Editing a nanobody against an NtrC family response regulator

The starting design is a nanobody set against a largely helical patch on a DNA-binding NtrC family response regulator from Pseudomonadaceae. All structures and binding effects described here come from computation, and none is an experimental finding.

Target sequence: MNQASSPLGSYRPLLLLVEDEPLLRELATEALEALVDLQVIAVSTADAALNYLEQNGARIDVLFTDVRMPGRLDGEALAQLVAQRWPHIPVILTSGDRLAVPRGAGRTRFMPKPWHIDDMANCVNEALGQSRVA

Starting nanobody: QVQLQESGGGLVQPGGSLRLSCAASGSISGIKTVGWYRQAPGKQREPVAISGNDGRTYYAEPVKGRFTISRDNAQNKVYLQMNSLKPEDTAVYYCWLADRAEKTYSWGQGTQVTVSS

The predicted pose of the binder on its target:
């Protein structure tokens, strides 16, 4: 997937995190950077995430997004746009509610809240095609 | 892997204070993130507070202004000062730590806090 994309990509993947709660945004950023050896770019809305993707989408290796957020887009709509416009980016949707992951959304996975740190890291590693959390 | 042990829990009346302590079995320098979770009866474990290596702290909304996380890297300890305690703060409190260098994380055994009149 990312074998030819970047000298840094095989070593430090780039994760786009979309989460509007500051505690959860910082928790996910710190835990994922510690456990998965990747860089996190964090934004608070799906609209900001789309703007970032339009300028940087070729460099994003995984999208991790909350479903419910203020703004024009929610995370589910963002995931559908990513499946269409950046089909190489796996998506992890997260919510406290049960979700139906759209069948045609490509590499979309569901991660329920509250997050267990091991499960979060394993979900990201699986999305990246990596097999381990320590 | 660093082992964590909490202490300082107990029974306290509403409006009271407690200071939780978490002792680490090894150095916490080079550690990126430490924090506290809690688990109330019948609920899932939830984050309470996070302290990063750069001094930034984050709190769950129900505890903002009442709880303060801090750390002492020289003594390898993490603290949670809990003021203005309410019955809904009753829970087992767990210390946790994520270690980027070792790519591991650890949980403590938990300490019970009970707020009851």
């Amino acid at each position: 997937m990312n074998q030819a994309s970047s000298p840094l990509g095989s070593y430090r993947p780039l994760l786009l995190l979309v989460e509007d709660e500051p505690l959860l945004r910082e928790l996910a950023t710190e835990a994922l950077e510690a456990l998965v050896d990747l860089q996190v770019i964090a934004v608070s809305t799906a609209d900001a995430a789309l703007n970032y993707l339009e300028q940087n989408g070729a460099r994003i290796d995984v999208l991790f997004t909350d479903v419910r957020m203020p703004g024009r887009l929610d995370g589910e709509a963002l995931a559908q746009l990513v499946a269409q416009r950046w089909p190489h980016i796996p998506v992890i949707l997260t919510s406290g509610d049960r979700l139906a992951v759209p069948r045609g959304a490509g590499r979309t996975r569901f991660m329920p809240k509250p997050w267990h740190i091991d499960d979060m890291a394993n979900c990201v590693n699986e999305a990246l095609g990596q097999s381990r959390v320590a | 892997q660093v082992q964590l042990q909490e202490s300082g829990g107990g029974l306290v009346q509403p409006g009271g204070s407690l200071r939780l302590s978490c002792a680490a079995s090894g150095s916490i320098s080079g550690i990126k993130t430490v924090g506290w979770y809690r688990q109330a009866p019948g609920k899932q474990r939830e984050p309470v507070a996070i302290s990063g290596n750069d001094g930034r702290t984050y709190y769950a909304e129900p505890v903002k202004g009442r709880f303060t996380i801090s750390r002492d890297n020289a003594q390898n300890k993490v603290y949670l000062q809990m003021n203005s305690l309410k019955p809904e703060d009753t829970a087992v409190y767990y210390c946790w730590l994520a270690d980027r260098a070792e790519k591991t994380y650890s949980w403590g055994q938990g300490t019970q806090v009970t707020v009851s009149s």

Residues are numbered sequentially along each chain, not by an antibody scheme. The binder's Tyr37, Pro47, Ile50 and Trp96 gather around the target's Leu27, and Tyr58 lies over the target's Pro22, Leu23 and Glu26. In CDR1, Thr33 hydrogen bonds to the target's Glu30. In CDR3, Arg100 and Lys103 form salt bridges with the target's Glu33 and Asp37 respectively, while Tyr105 rests on its Leu35 and Ile117. Each variant is built on and compared with the working design, the best one so far.

Q: If we introduce Y59Q, should we expect the binder to improve?

A: No, expect no meaningful change. Tyr59 in CDR2 only grazes the target's Leu23, and glutamine does the same, so the ring seems to add little. Tyr59 stays.

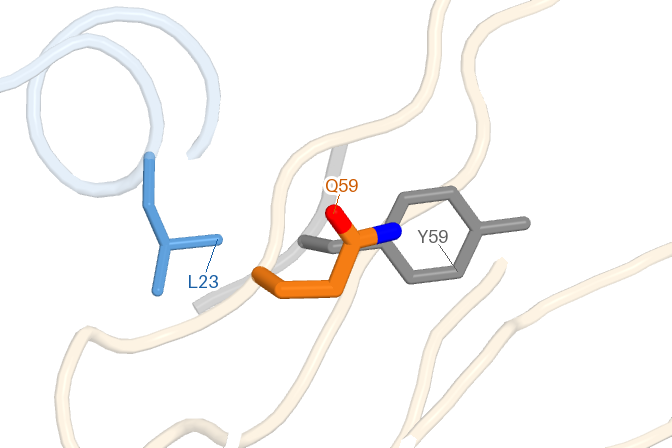
Y59Q beside the target's Leu23, with the old side chain gray, the new one orange and target residues blue. Only one of the repeated predictions is pictured each time, with dashes for its possible hydrogen bonds; the text follows the consensus of the predictions, so the two can differ.

Q: Is predicted binding lower or higher after K103L?

A: Lower. Lys103 pairs with the target's Asp37, and with leucine there the binder has no reliable modelled placement. A greasy side chain may be a poor neighbor for that acidic group. The edit is dropped.

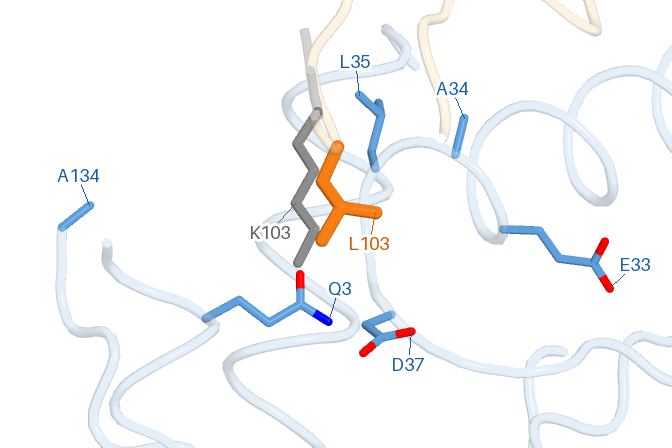
K103L with target residues including Glu33, Ala34, Leu35 and Asp37.

Q: What does Y58S do to the modelled binding?

A: It leaves it essentially unchanged. The CDR2 tyrosine covers the target's Pro22, Leu23 and Glu26. Serine still touches Leu23 and Glu26 and hydrogen bonds to the backbone of Pro22 and Leu23, while the binder's Ile50 gains contact with the target's Glu30. These gains may offset the lost ring. Tyr58 is kept.

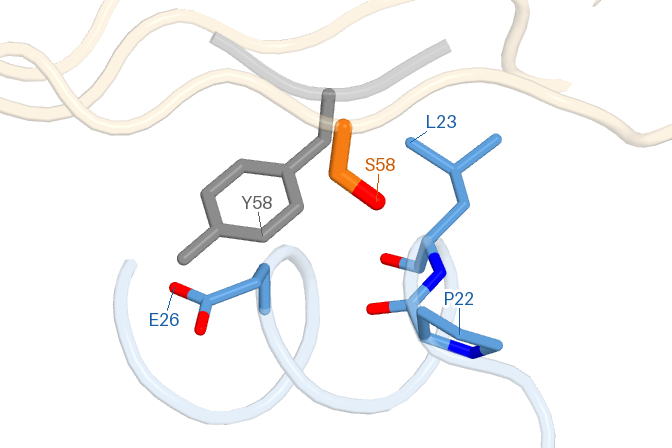
Y58S with the target's Pro22, Leu23 and Glu26.

Q: Does R100I reduce the binder's predicted affinity?

A: Yes, it seems to. Arg100 lies against the target's Glu33 and forms a salt bridge with it. Isoleucine has neither the reach nor the charge for that, which may be why the variant finds no dependable pose. Arg100 stays.

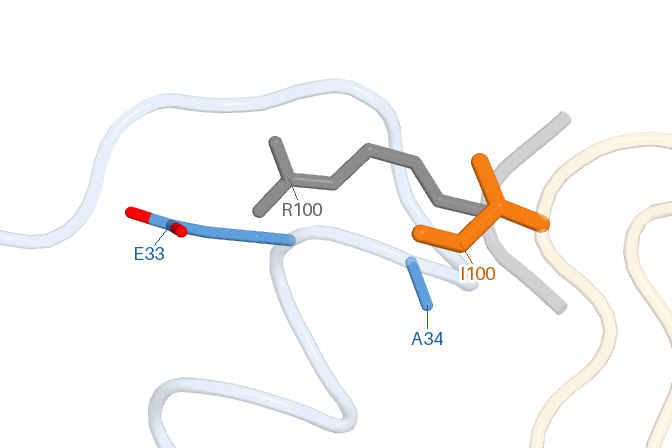
R100I with the target's Glu33 and Ala34.

Q: Should we expect Y59H to improve the binder?

A: No, expect about the same binding. Histidine, like tyrosine and glutamine, merely brushes the target's Leu23. The position appears peripheral, and the working design is unchanged.

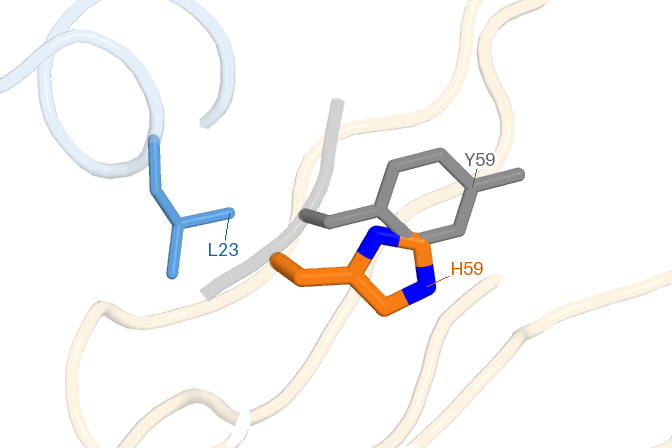
Y59H beside the target's Leu23.

Q: After K103N, is computed binding lower or higher?

A: Neither; it is essentially the same. Asparagine gives up the salt bridge to the target's Asp37 and only skims Ala34 and Leu35. The bridge therefore looks dispensable, and the trouble with leucine more likely reflects its hydrophobicity than the missing charge. Lys103 remains.

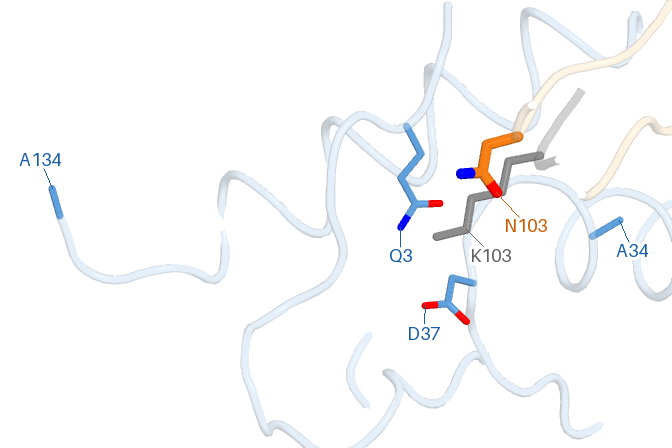
K103N with target residues including Ala34 and Asp37.

Q: What effect is K32H predicted to have on binding?

A: Practically none. Neither lysine nor histidine at this CDR1 position keeps up a contact with the target, so there is little to gain or lose. Lys32 is retained.

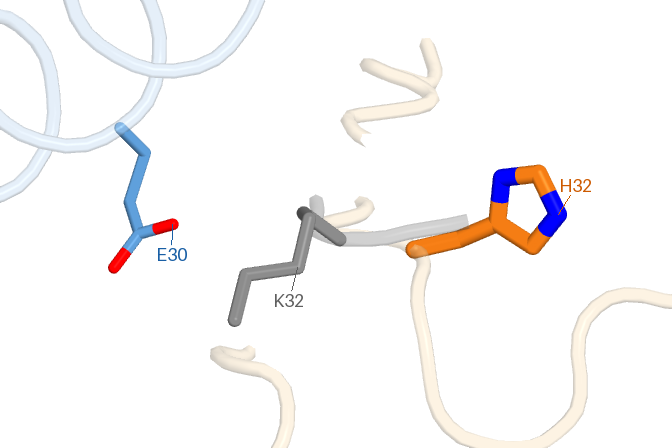
K32H with the target's Glu30.

Q: Does I50K reduce the modelled affinity for the target?

A: Yes, it appears to fall. Ile50 in CDR2 nestles against the target's Leu23, Glu26 and Leu27, whereas the lysine variant cannot be placed with confidence. Despite the glutamate nearby, burying a charge against leucines is probably costly. The edit is discarded.

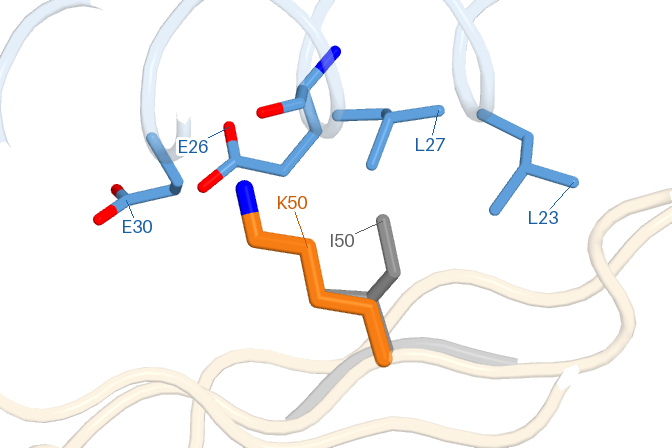
I50K, laid onto the earlier design's pose, with the target's Leu23, Glu26, Leu27 and Glu30.

Q: If we introduce D99L, should we expect an improvement?

A: No, expect a decline. Asp99 in CDR3 hardly reaches the target's Ala34, yet leucine leaves the binder's placement uncertain. So faint a contact does not explain the result, though the aspartate may help shape the loop. Asp99 stays.

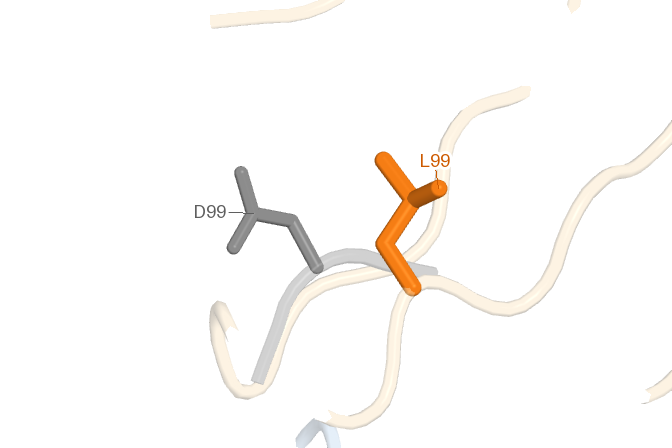
D99L, with no target residue close enough to be drawn.

Q: Is modelled binding lower or higher after R100L?

A: Lower. Like isoleucine, leucine cannot reproduce the salt bridge to the target's Glu33, and again no convincing pose emerges. Together these variants suggest that the position needs a long, polar and probably positive side chain. Arg100 is kept.

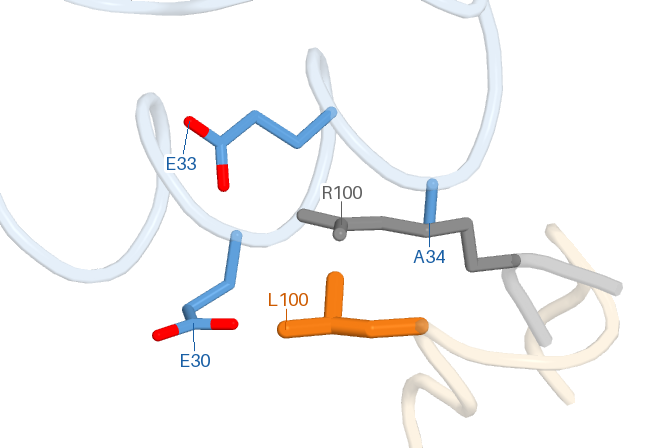
R100L with the target's Glu30, Glu33 and Ala34.

Q: What does Y105L do to the predicted binding?

A: It enhances it. Tyrosine and leucine at this CDR3 position both sit against the target's Leu35 and Ile117, so a change of partners does not account for the gain. A smaller, wholly nonpolar side chain may simply fit those aliphatic residues better. Y105L enters the working design.

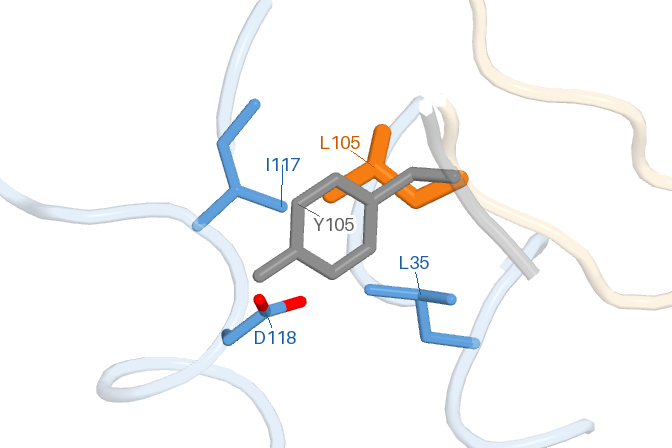
Y105L with the target's Leu35, Ile117 and Asp118.

Q: Does K32R reduce the computed affinity?

A: No, it seems steady. Arginine preserves the charge and, like lysine, makes no lasting contact with the target. The working design keeps Lys32.

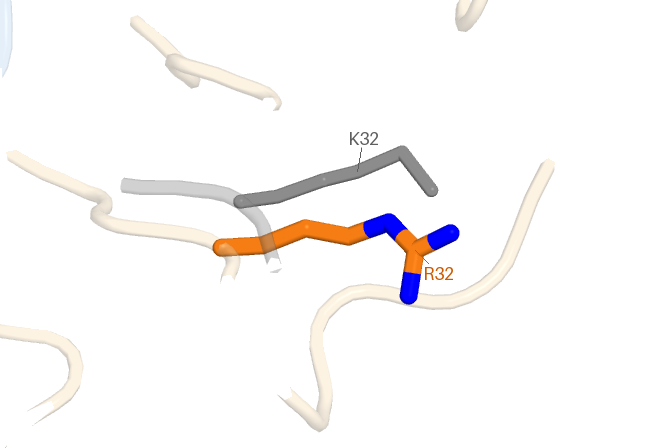
K32R, with no target residue close enough to be drawn.

Q: Should we expect the binder to improve with G52L?

A: Yes, improvement is expected. Gly52 in CDR2 has no side chain and no stable contact, while leucine reaches the target's Glu26 and Glu30. Glutamates carry nonpolar carbons beneath their charged tips, and leucine probably fills a gap against them. G52L is carried forward alongside Y105L.

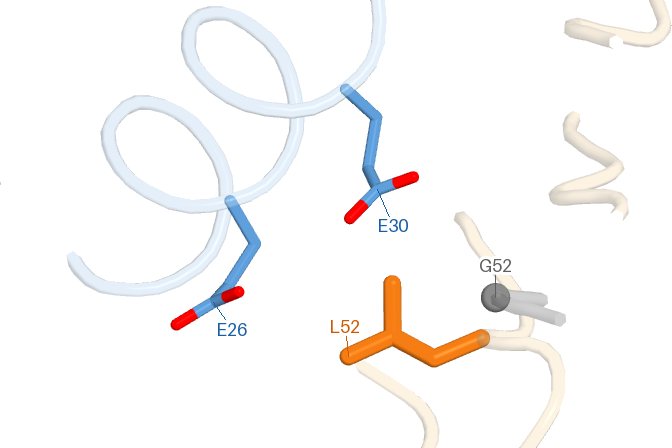
G52L with the target's Glu26 and Glu30.

Q: With Leu52 now in place, is predicted binding lower or higher after K32R?

A: Neither; it is much the same. Lysine has no consistent partner, but this time arginine leans on the target's Glu30 and forms a salt bridge with it. An exposed ion pair may barely repay the cost of displacing water. The edit is not adopted.

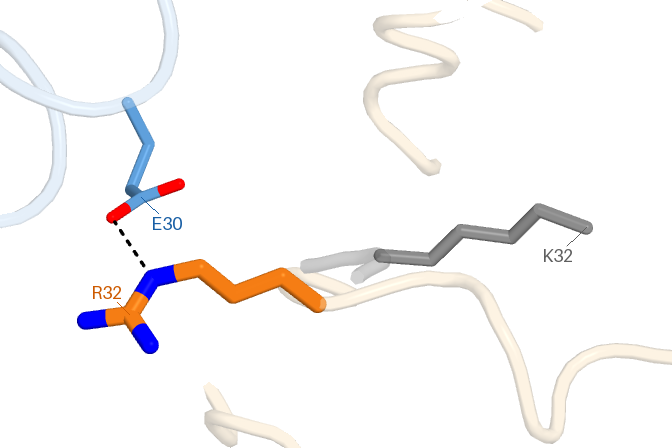
K32R beside the target's Glu30.

Q: How does T104I affect the modelled binding?

A: It leaves it about where it was. Threonine and isoleucine at this CDR3 position both make only glancing contact with the target's Ala34, so the extra nonpolar surface apparently goes unused. Thr104 stays.

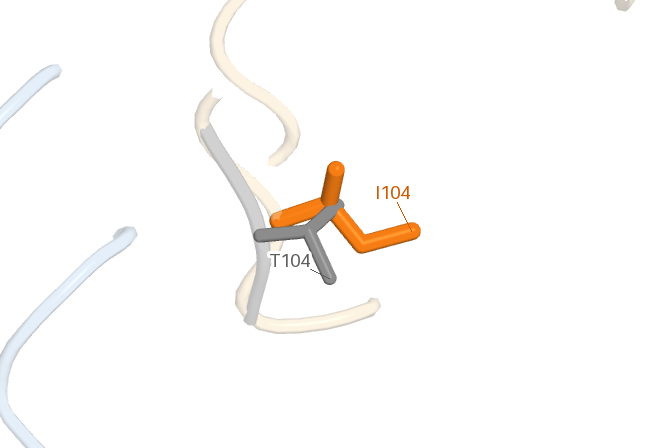
T104I, with no target residue close enough to be drawn.

Q: Does A98I reduce the binder's predicted affinity?

A: No, it seems to increase. Ala98 in CDR3 scarcely touches the target's Glu30 and Ala34, whereas isoleucine settles onto Ala31, plausibly filling the room above that small residue. Elsewhere, the binder's Arg100 stops packing against the target's Glu33, and Lys103 loses a hydrogen bond it had been making to the Glu33 backbone. The new packing apparently outweighs those losses, and A98I joins the working design.

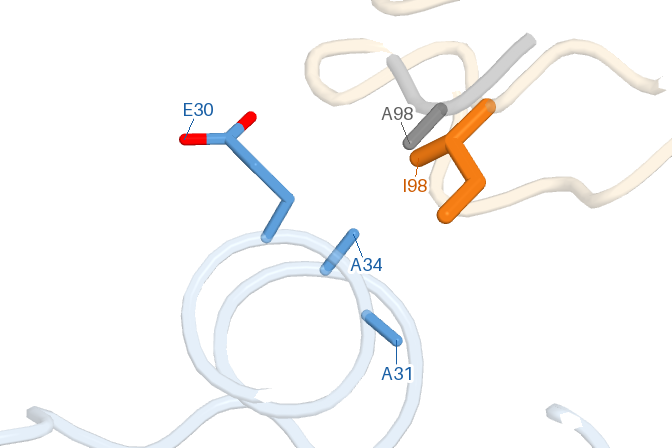
A98I with the target's Glu30, Ala31 and Ala34.

Q: If we introduce K103R, should we expect better binding?

A: No, expect little difference. Arginine trades the salt bridge with the target's Asp37 for packing against Ala34 and Asp37 and a hydrogen bond to the Ala34 backbone. As with asparagine, another polar side chain seems to serve equally well. Lys103 remains.

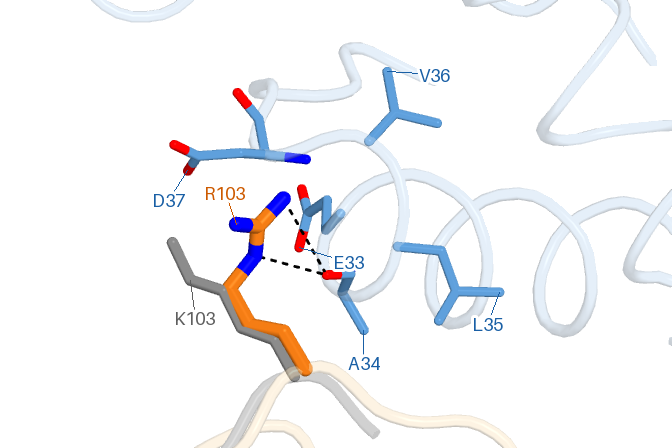
K103R with the target's stretch from Glu33 to Asp37.

Q: Is computed binding lower or higher after T33V?

A: Neither; it is essentially the same. The binder's Thr33 both touches and hydrogen bonds to the target's Glu30. Valine, similar in shape but without the hydroxyl, keeps only the packing, suggesting that the hydrogen bond adds little. Thr33 is kept.

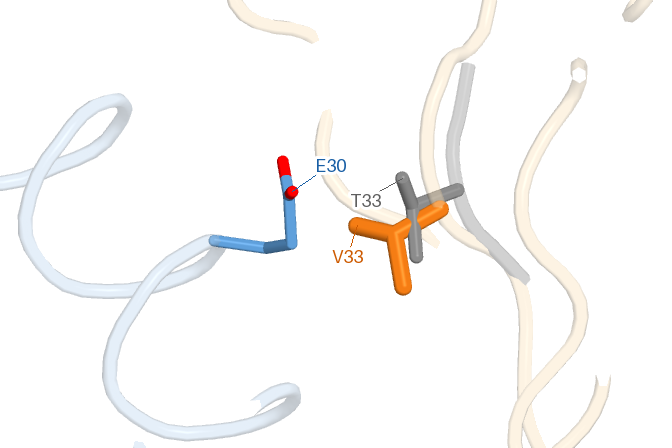
T33V beside the target's Glu30.

The best design overall carries Y105L, G52L and A98I. It is predicted to bind far better than the starting design, and its interface is modelled with confidence.

Final nanobody: QVQLQESGGGLVQPGGSLRLSCAASGSISGIKTVGWYRQAPGKQREPVAISLNDGRTYYAEPVKGRFTISRDNAQNKVYLQMNSLKPEDTAVYYCWLIDRAEKTLSWGQGTQVTVSS

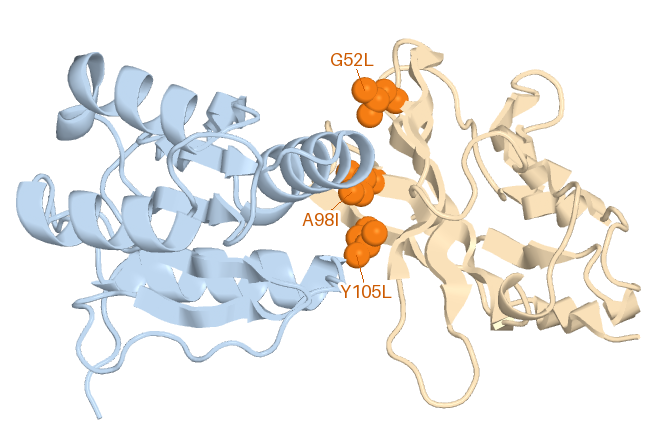
The whole final complex, with the target pale blue, the binder pale orange and side chains that differ from the start as orange spheres.

For this target, the predictions favor close nonpolar packing along the helical face. The binder's Tyr37, Pro47, Ile50 and Trp96 cover the target's Leu27, with Pro47 and Ile50 also on Leu23. Aliphatic side chains extend that cover: Leu52 against the target's Glu26 and Glu30, Ile98 over Ala31, and Leu105 against Leu35 and Ile117. In the final model the framework also reaches the target's stretch from Pro114 to Ile117 through Tyr37, Glu46 and Trp107, although no variant tests those contacts.

Along the acidic edge, the predictions favor arginine at binder position 100, which ends up bridging to the target's Glu30 and Glu33, and a polar residue at 103, whether lysine, arginine or asparagine. Binder positions 32, 33, 58, 59 and 104 tolerate the edits tried without a predicted gain, and an added salt bridge or hydrogen bond does not guarantee one. The edits to avoid, on these predictions, are a charged lysine at 50 and aliphatic replacements for the binder's Asp99, Arg100 or Lys103.